Biochemist: The target is F0F1 ATP synthase subunit epsilon from Cryptobacteroides: MKLVIVSPTRTLCSTETDEVTFPGSAGRFTVLTGHAPLLSSLSAGEITYTSGKDRTVIAVKSGVVRVKDDNIEACVVTAEGDKR

The starting antibody Fv, numbered sequentially along each chain, is: VH: DVKLVESGGGLVKLGGSLKLSCAASGFTLSDYWMSWVRQTPEKRLELVAVIDDGIGQTYYPDTVKGRFTISRDNAQNTLYLQMSSLKSEDTALYYCARLFISGLYTKSYWGQGTTLTVSS VL: DVVMTQTPLSLPVSLGDQASISCRSSQSFLDSSRKNRLHWYLQKPGQSPKLLIYKLSNRASGVPDRFSGSGSGTDFTLKISRVEAEDLGVYFCSQIRNNSYTFGGGTKLEIK

Modelled complex:
Amino acid sequence: MKLVIVSPTRTLCSTETDEVTFPGSAGRFTVLTGHAPLLSSLSAGEITYTSGKDRTVIAVKSGVVRVKDDNIEACVVTAEGDKR
Amino acid sequence: DVKLVESGGGLVKLGGSLKLSCAASGFTLSDYWMSWVRQTPEKRLELVAVIDDGIGQTYYPDTVKGRFTISRDNAQNTLYLQMSSLKSEDTALYYCARLFISGLYTKSYWGQGTTLTVSS
Amino acid sequence: DVVMTQTPLSLPVSLGDQASISCRSSQSFLDSSRKNRLHWYLQKPGQSPKLLIYKLSNRASGVPDRFSGSGSGTDFTLKISRVEAEDLGVYFCSQIRNNSYTFGGGTKLEIK
Repeated sequence: MKLVIVSPTRTLCSTETDEVTFPGSAGRFTVLTGHAPLLSSLSAGEITYTSGKDRTVIAVKSGVVRVKDDNIEACVVTAEGDKR
Repeated sequence: DVKLVESGGGLVKLGGSLKLSCAASGFTLSDYWMSWVRQTPEKRLELVAVIDDGIGQTYYPDTVKGRFTISRDNAQNTLYLQMSSLKSEDTALYYCARLFISGLYTKSYWGQGTTLTVSS
Repeated sequence: DVVMTQTPLSLPVSLGDQASISCRSSQSFLDSSRKNRLHWYLQKPGQSPKLLIYKLSNRASGVPDRFSGSGSGTDFTLKISRVEAEDLGVYFCSQIRNNSYTFGGGTKLEIK
């Protein structure tokens, strides 16, 4: 799957992944290869994804994610996105 | 060790109902995508129900949609398949399975299966 | 809907032979994501299915290197370089799509 995570100011992640866990507004959920189309809002929490053996965690305040055809696109707000 | 044990199969008349159970041990069901897969007398495999790891969203092929319901009991760590309006085509060996592959999960786990026979 | 077509339905072999099993997908969507979605299973006599090859070409844990998977487009192949008695059974290809699996019809590998 192709995972792209952006904030208003930069790209936080652009990588290949086999699994991504999101803090959905209805609760935590995991996207795996072959997932049906999805549009979900994100609450405060952590996005966790695996690339090879490495597990990466991105803390977010809010956001939205779209899943289609093994493409995962998330637009998020982080602490860094709160520039003065 | 991961173990899946199905039960509740039997002989049911056309149009009847039956509930299958799958007791899981060695892992927490709600942390994984879980499924029911049936094997017909012709040895064909068909996935008939899926429940996701998060909020428990469910997915069904058109062949069983509206007739089959997957659910789980997190306290008992047990997966269920409620079947209704049974047809002769539903006669099969039903497996409880954890099939969904990721970079961290490169094994599948299947139970021994439980048999449903639909008679006229 | 996706159809997975396996050939042959039955493959009689002598021990030590090379075996080749074909799987074809009806769906063009598979072309964009095929390697991550294609898996092979082996069901030995009297057993439940077991993952053999995942993501087109990766051997599952404990699977010998005489097993290899390959393919492109809509056409995929499982090869066994030297068949052993423990390799006998029914082989299934599969594709994951829309939170579900579609399986091929199976290929029975058996002794001549």

Structural biologist: Every structure here, and every gain, loss or tie, is computed rather than measured.

Biochemist: Heavy Asp31 forms a salt bridge with target Arg28, and light Asn99 hydrogen-bonds to the backbone of target Gly34 and Ala36 while resting against His35 and Ala36. Could heavy p.Asp31Trp with light p.Asn99Gly weaken the interaction?

Structural biologist: Yes, it is predicted to weaken greatly. No reliable bound arrangement emerges. Tryptophan removes a charge and glycine a side chain, but either could be responsible.

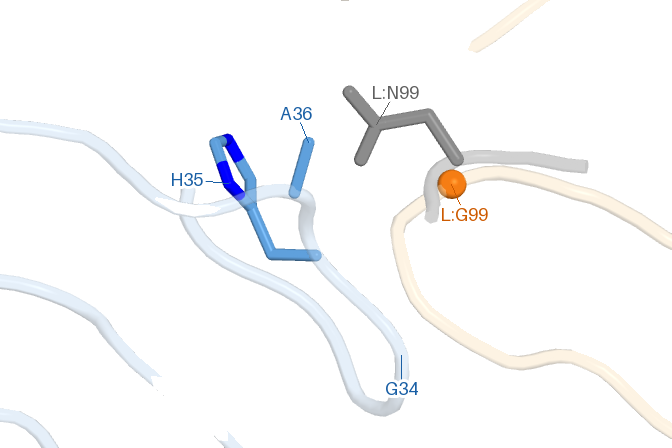
Light p.Asn99Gly beside target Gly34, His35 and Ala36, with the old side chain gray, the new orange and the target blue. Dashes in these pictures mark polar contacts in a single prediction; the text goes by what most predictions agree on, which may be fewer bonds.

Biochemist: Heavy Ser30 only grazes target Arg28. Should heavy p.Ser30Ala go into affinity maturation?

Structural biologist: It's optional; predicted binding is essentially unaffected. Alanine grazes Arg28 too, so the hydroxyl seems dispensable, although heavy Ile55 slips off target Ala26. We keep the starting design.

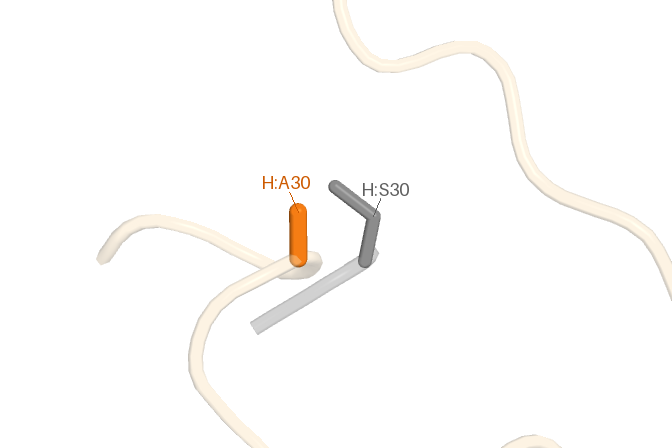
Heavy p.Ser30Ala, with no target residue near enough to draw.

Biochemist: Light Arg37 makes a salt bridge with target Asp70. Does light p.Arg37Lys leave affinity intact?

Structural biologist: Yes, computed affinity holds. Lysine keeps the bridge and leans on target Thr33, suggesting that either positive side chain serves. Without a gain, arginine stays.

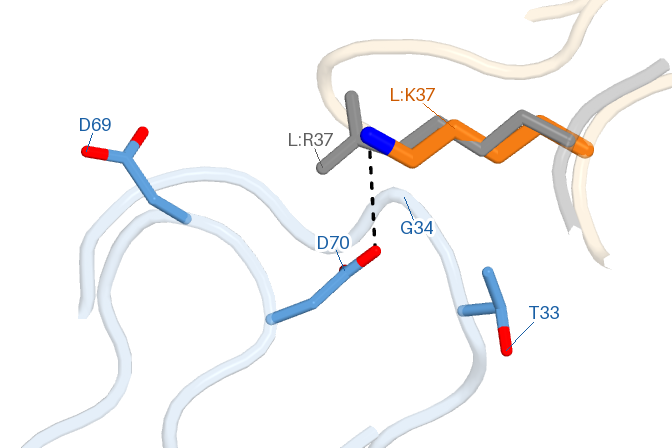
Light p.Arg37Lys with target Thr33, Gly34, Asp69 and Asp70.

Biochemist: Heavy Leu104 brushes target Glu19 and Arg55. Any binding penalty from heavy p.Leu104Arg?

Structural biologist: None; the prediction is a bonus. Arginine forms a salt bridge with Glu19, probably using a charge that leucine leaves unanswered. Heavy Ile55 loses its packing on target Ala26, yet this mutant becomes the working design.

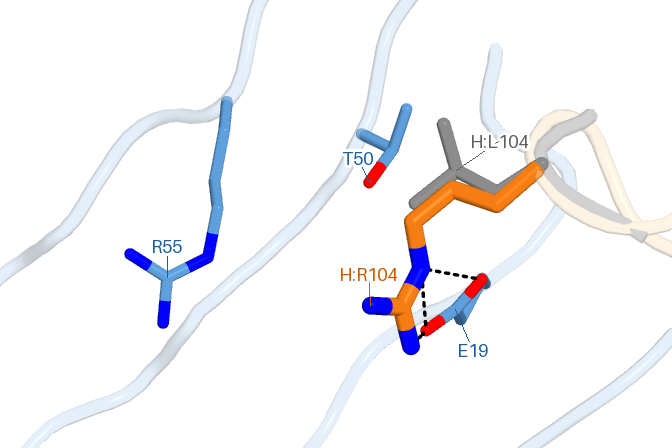
Heavy p.Leu104Arg with target Glu19, Thr50 and Arg55.

Biochemist: Heavy Gly54 skims target Arg28, while light Asn98 shares a backbone hydrogen bond with target Gly34 and sits against Ala36. True or false: heavy p.Gly54Glu with light p.Asn98Leu would boost affinity.

Structural biologist: False; predicted affinity falls sharply. The complex has no dependable placement. Glutamate might crowd its loop, or leucine might suit a polar site poorly, but the pair can't be separated.

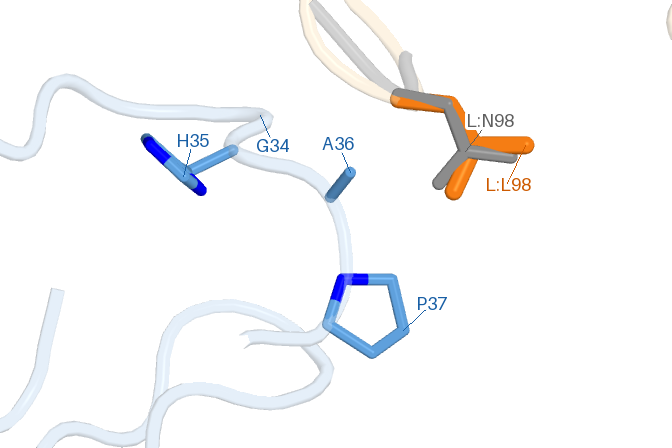
Light p.Asn98Leu with target Gly34, His35, Ala36 and Pro37.

Biochemist: Light Ile96 nestles against target Thr33 and Gly34. Would light p.Ile96Ser be an upgrade?

Structural biologist: No, a predicted downgrade. Serine hydrogen-bonds to the Thr33 backbone, light Asn36 meets Thr33, and light Asn99 bonds to target His35. These apparently don't repay the loss of isoleucine's packing and of the bridge from heavy Asp31 to target Arg28.

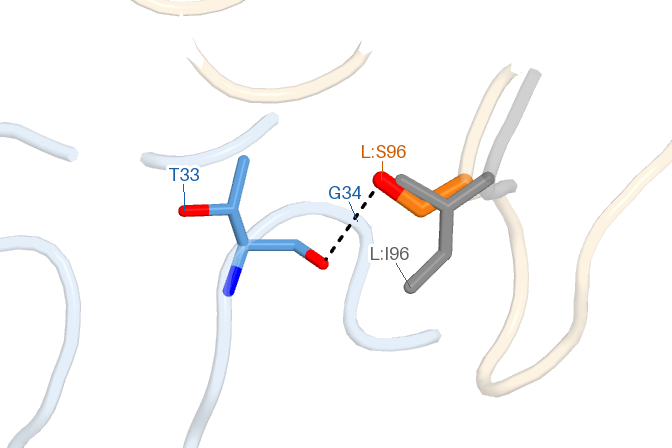
Light p.Ile96Ser with target Thr33 and Gly34.

Biochemist: Light Asn36 lies at the fringe of target Met1 and Thr33. Could light p.Asn36Tyr weaken the interaction?

Structural biologist: Yes, the model has it weakening. Tyrosine finds no lasting partner, heavy Gly103 loses its backbone bond to target Asp18, and light Ile96 leaves target Thr33. The bulky ring may disturb its neighbors.

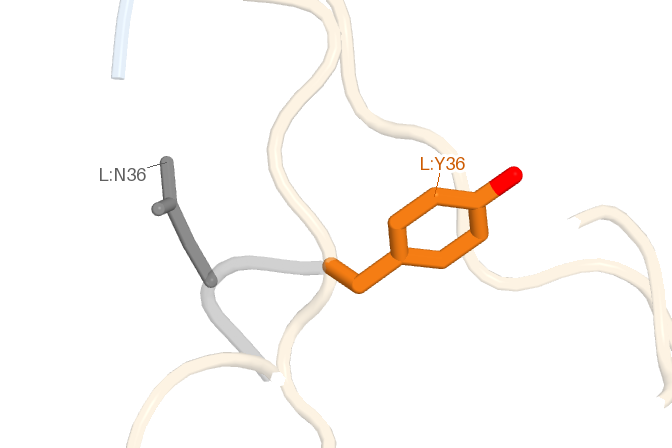
Light p.Asn36Tyr, with the old binder laid onto the new pose and no target residue close enough to show.

Biochemist: Heavy Tyr105 hardly reaches target Glu19, and light Asn99 holds target Gly34, His35 and Ala36. Should heavy p.Tyr105His with light p.Asn99Ile go into affinity maturation?

Structural biologist: No; predicted binding suffers badly. Histidine remains marginal, isoleucine keeps only the backbone bond to Gly34, and light Ile96 comes off target Thr33. I suspect the loss of asparagine's fit, though this mutant doesn't isolate it.

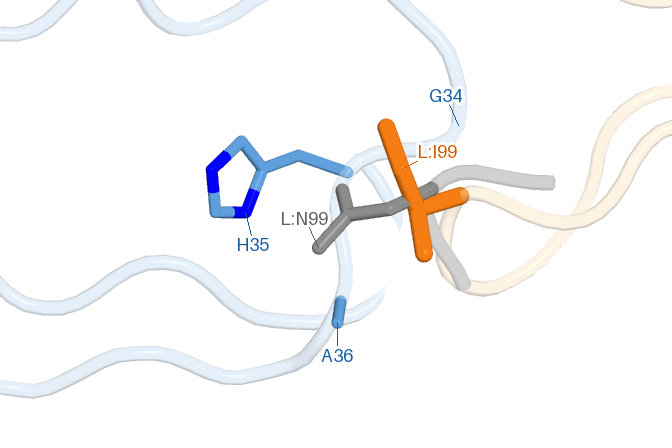
Light p.Asn99Ile with target Gly34, His35 and Ala36.

Biochemist: Heavy Tyr59 has a glancing contact with target His35. Does heavy p.Tyr59Gly leave affinity intact?

Structural biologist: Yes, modelled affinity is about the same. Glycine makes no stable contact, and heavy Ser102 stops packing against target Glu19. The ring seems to contribute little, but removing it gains nothing, so it stays.

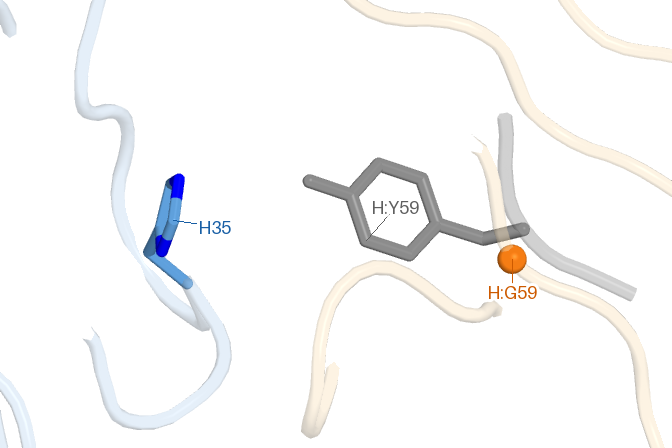
Heavy p.Tyr59Gly with target His35.

Biochemist: Heavy Trp33 hydrogen-bonds to the backbone of target Thr30 and covers Leu32 and His35; heavy Tyr105 skirts target Glu19. Any penalty from heavy p.Trp33Lys with heavy p.Tyr105Gln?

Structural biologist: Yes, a large predicted penalty. Lysine retains Thr30 and Leu32 but loses His35, and glutamine has no steady partner. Heavy Ser102 gains contact with target Leu32, while light Asn99 stops packing on target Ala36. A flexible, charged chain plausibly replaces a broad ring poorly, though the change at 105 may contribute.

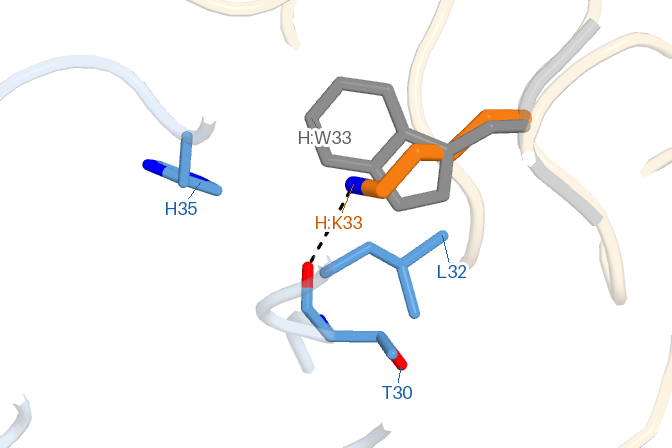
Heavy p.Trp33Lys with target Thr30, Leu32 and His35.

Biochemist: Heavy Asp53 bridges to target Arg28 and sits against Thr30, hydrogen-bonding to its backbone and side chain. True or false: heavy p.Asp53Pro would boost affinity.

Structural biologist: False; computed affinity goes down. Proline, lacking both charge and a hydrogen-bonding side chain, merely brushes those residues. Heavy Asp31 also loses target Arg28, heavy Trp33 its bond to target Thr30, and heavy Ser102 its packing on target Glu19. Aspartate seems to anchor a wider network.

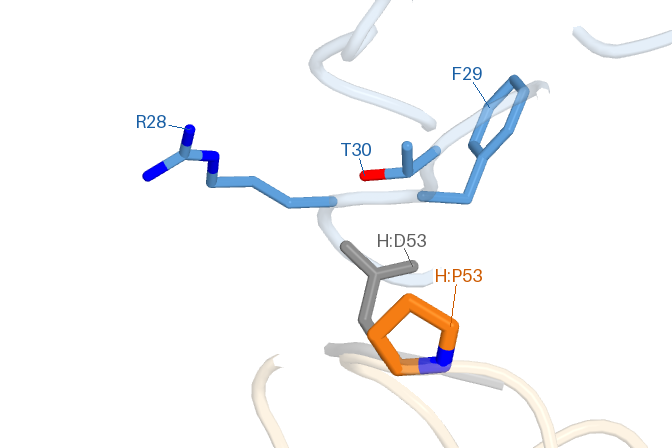
Heavy p.Asp53Pro with target Arg28, Phe29 and Thr30.

Biochemist: Light Ser33 is in faint contact with target Asp69 and Asp70. Suppose someone swaps in light p.Ser33Asn. Is that an upgrade?

Structural biologist: No, more of a wash in the prediction. Asparagine settles on nothing, so the position looks peripheral. We keep serine.

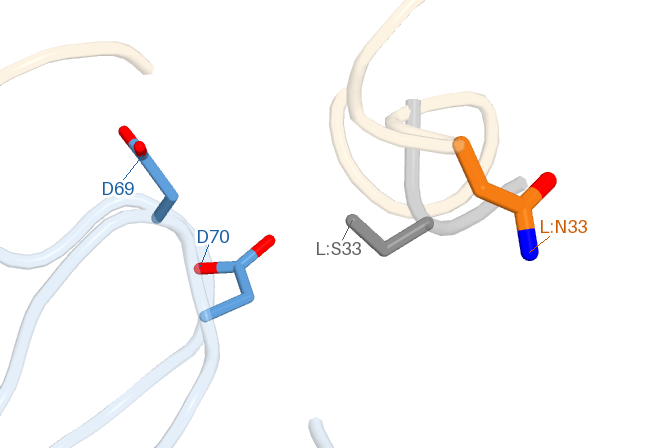
Light p.Ser33Asn with target Asp69 and Asp70.

Biochemist: Heavy Phe100 lies against target Leu32. Could heavy p.Phe100Thr weaken the interaction?

Structural biologist: Yes, weaker binding is expected. Threonine still reaches Leu32, but packing disappears between heavy Ser102 and target Glu19, and between light Ile96 and target Thr33. The larger hydrophobic ring may cover leucine better and brace the surrounding loops.

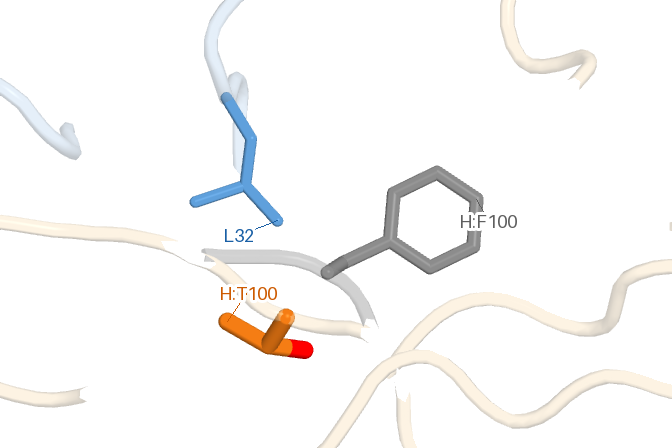
Heavy p.Phe100Thr with target Leu32.

Biochemist: Heavy Ser102 rests on and hydrogen-bonds to target Glu19, and the backbone of heavy Gly103 bonds to target Asp18. Should heavy p.Ser102Thr with heavy p.Gly103Thr go into affinity maturation?

Structural biologist: Yes; together they raise predicted binding. The threonines preserve those contacts, and heavy Thr103 adds a side-chain hydrogen bond to Asp18, though light Ile96 leaves target Gly34. Hydroxyls suit this acidic patch, but neither change can take the credit alone. Both join heavy Arg104 in the working design.

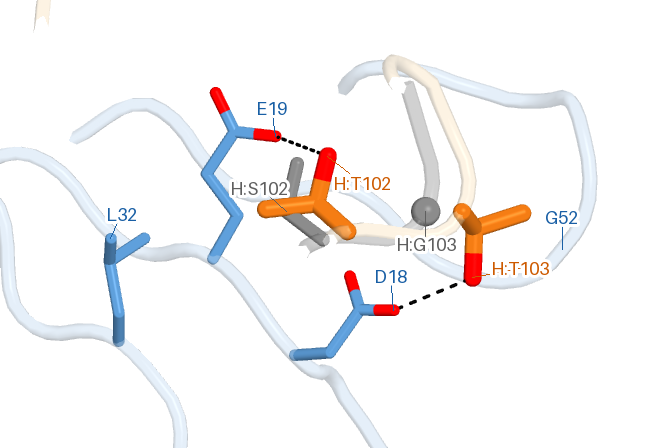
Heavy p.Ser102Thr and p.Gly103Thr with target Asp18, Glu19, Leu32 and Gly52.

Biochemist: Heavy Asp31 pairs with target Arg28, and heavy Tyr105 grazes target Glu19. Do heavy p.Asp31Pro and heavy p.Tyr105His together leave affinity intact?

Structural biologist: No, predicted affinity drops. Proline has no lasting hold on the target, while histidine grazes Glu19 as before. The missing salt bridge is a plausible cause, although neither change appears alone.

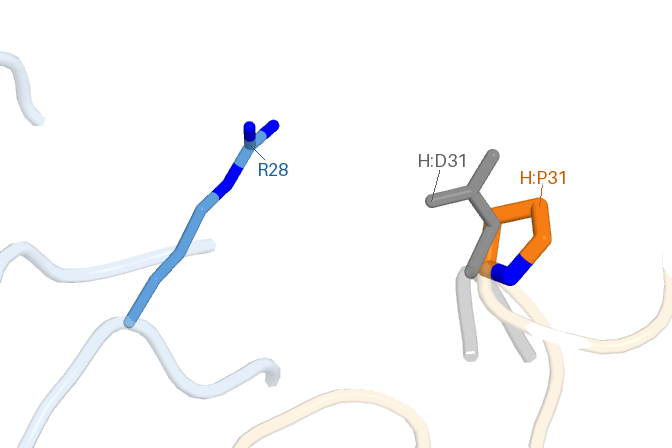
Heavy p.Asp31Pro with target Arg28.

Biochemist: Heavy Asp52 just skims target Phe29. Any binding penalty from heavy p.Asp52Gly?

Structural biologist: None; the model shows a gain. Glycine itself makes no steady contact, but heavy Ile55 now settles against Phe29. Removing an acid beside that hydrophobic ring may let the loop approach more closely. This change enters the working design.

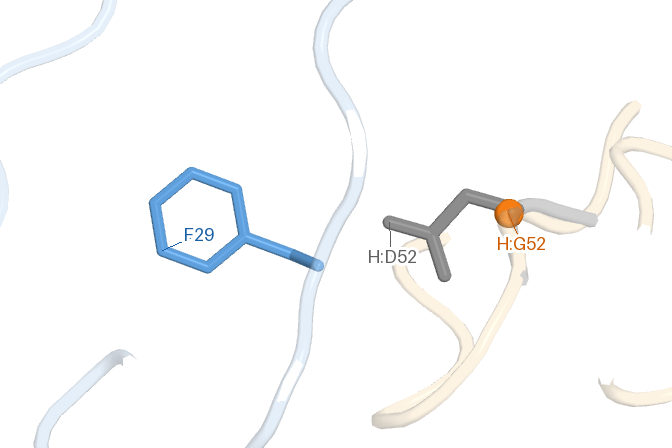
Heavy p.Asp52Gly with target Phe29.

Biochemist: Light Asn98 bonds backbone to backbone with target Gly34 and rests on Ala36. True or false: light p.Asn98Asp would boost affinity.

Structural biologist: False; computed affinity stays level. Aspartate has nearly the same shape and keeps these contacts, which probably explains the tie, although light Arg37 stops packing on target Gly34. Asparagine remains.

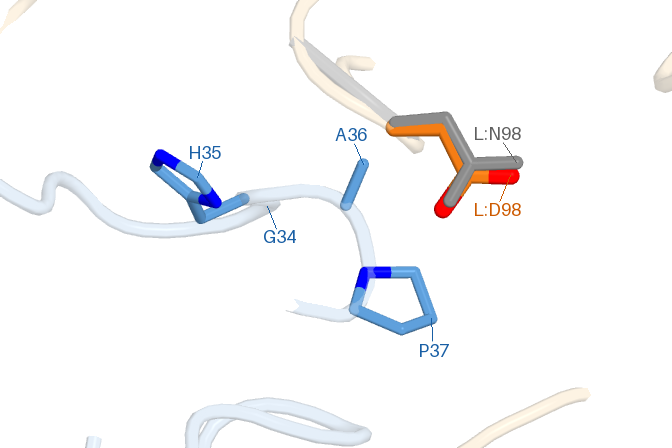
Light p.Asn98Asp with target Gly34, His35, Ala36 and Pro37.

Biochemist: Heavy Asp31 and Asp53 both bridge to target Arg28, and Asp53 also packs against target Phe29 and Thr30, hydrogen-bonding to the latter. Would heavy p.Asp31Asn with heavy p.Asp53Thr be an upgrade?

Structural biologist: No, the modelled result is a downgrade. Threonine keeps its hold on Thr30 but loses Phe29, and asparagine finds no stable partner. Light Asn99 gains packing on target Ala36, while light Arg37 leaves target Gly34. With both bridges gone, hydrogen bonds seem unable to replace the charge, though I can't divide the cost between the changes.

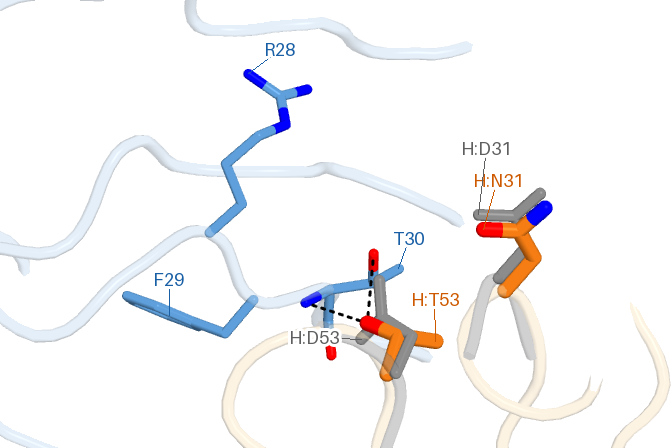
Heavy p.Asp53Thr and p.Asp31Asn with target Arg28, Phe29 and Thr30.

Biochemist: Which design comes out best overall?

Structural biologist: The one carrying heavy p.Asp52Gly, p.Ser102Thr, p.Gly103Thr and p.Leu104Arg. It is predicted to bind far better than the start, with a confidently modelled interface: VH: DVKLVESGGGLVKLGGSLKLSCAASGFTLSDYWMSWVRQTPEKRLELVAVIGDGIGQTYYPDTVKGRFTISRDNAQNTLYLQMSSLKSEDTALYYCARLFITTRYTKSYWGQGTTLTVSS VL: DVVMTQTPLSLPVSLGDQASISCRSSQSFLDSSRKNRLHWYLQKPGQSPKLLIYKLSNRASGVPDRFSGSGSGTDFTLKISRVEAEDLGVYFCSQIRNNSYTFGGGTKLEIK

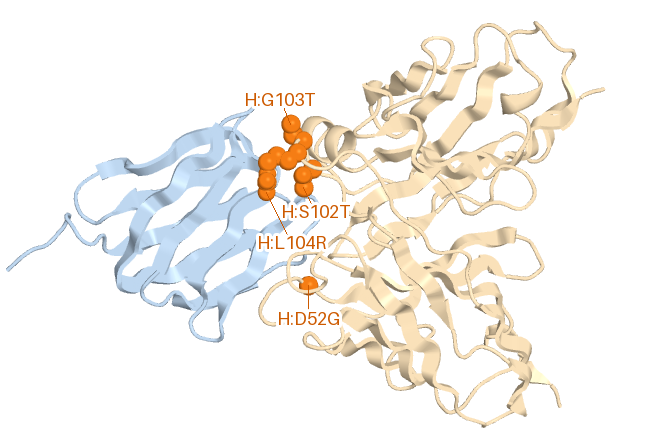
The whole final complex, target pale blue and binder pale orange, with side chains that differ from the start as orange spheres.

Biochemist: So what does this target want from a binder?

Structural biologist: The predictions favor matching its charges. Target Arg28 takes aspartates at heavy 31 and 53, and target Asp70 takes arginine or lysine at light 37. Target Asp18 and Glu19 suit light Lys55, the threonine pair at heavy 102 and 103, and heavy Arg104, even though that arginine lies near target Arg55.

They also favor hydrophobic cover: heavy Trp33 and Phe100 on target Leu32, isoleucine at light 96, and glycine at heavy 52, which seems to let heavy Ile55 reach target Phe29. Along the target backbone from Gly34 to Ala36, the designs that hold up have asparagine or aspartate at light 98 and asparagine at light 99.

Avoid proline at heavy 53, tyrosine at light 36, and small polar residues at heavy 100 or light 96. Replacing heavy Asp31, heavy Trp33 or light Asn99 also looks risky, though that evidence comes only from paired changes. The marginal contacts at heavy 30, heavy 59 and light 33 tolerate their substitutions without predicted benefit.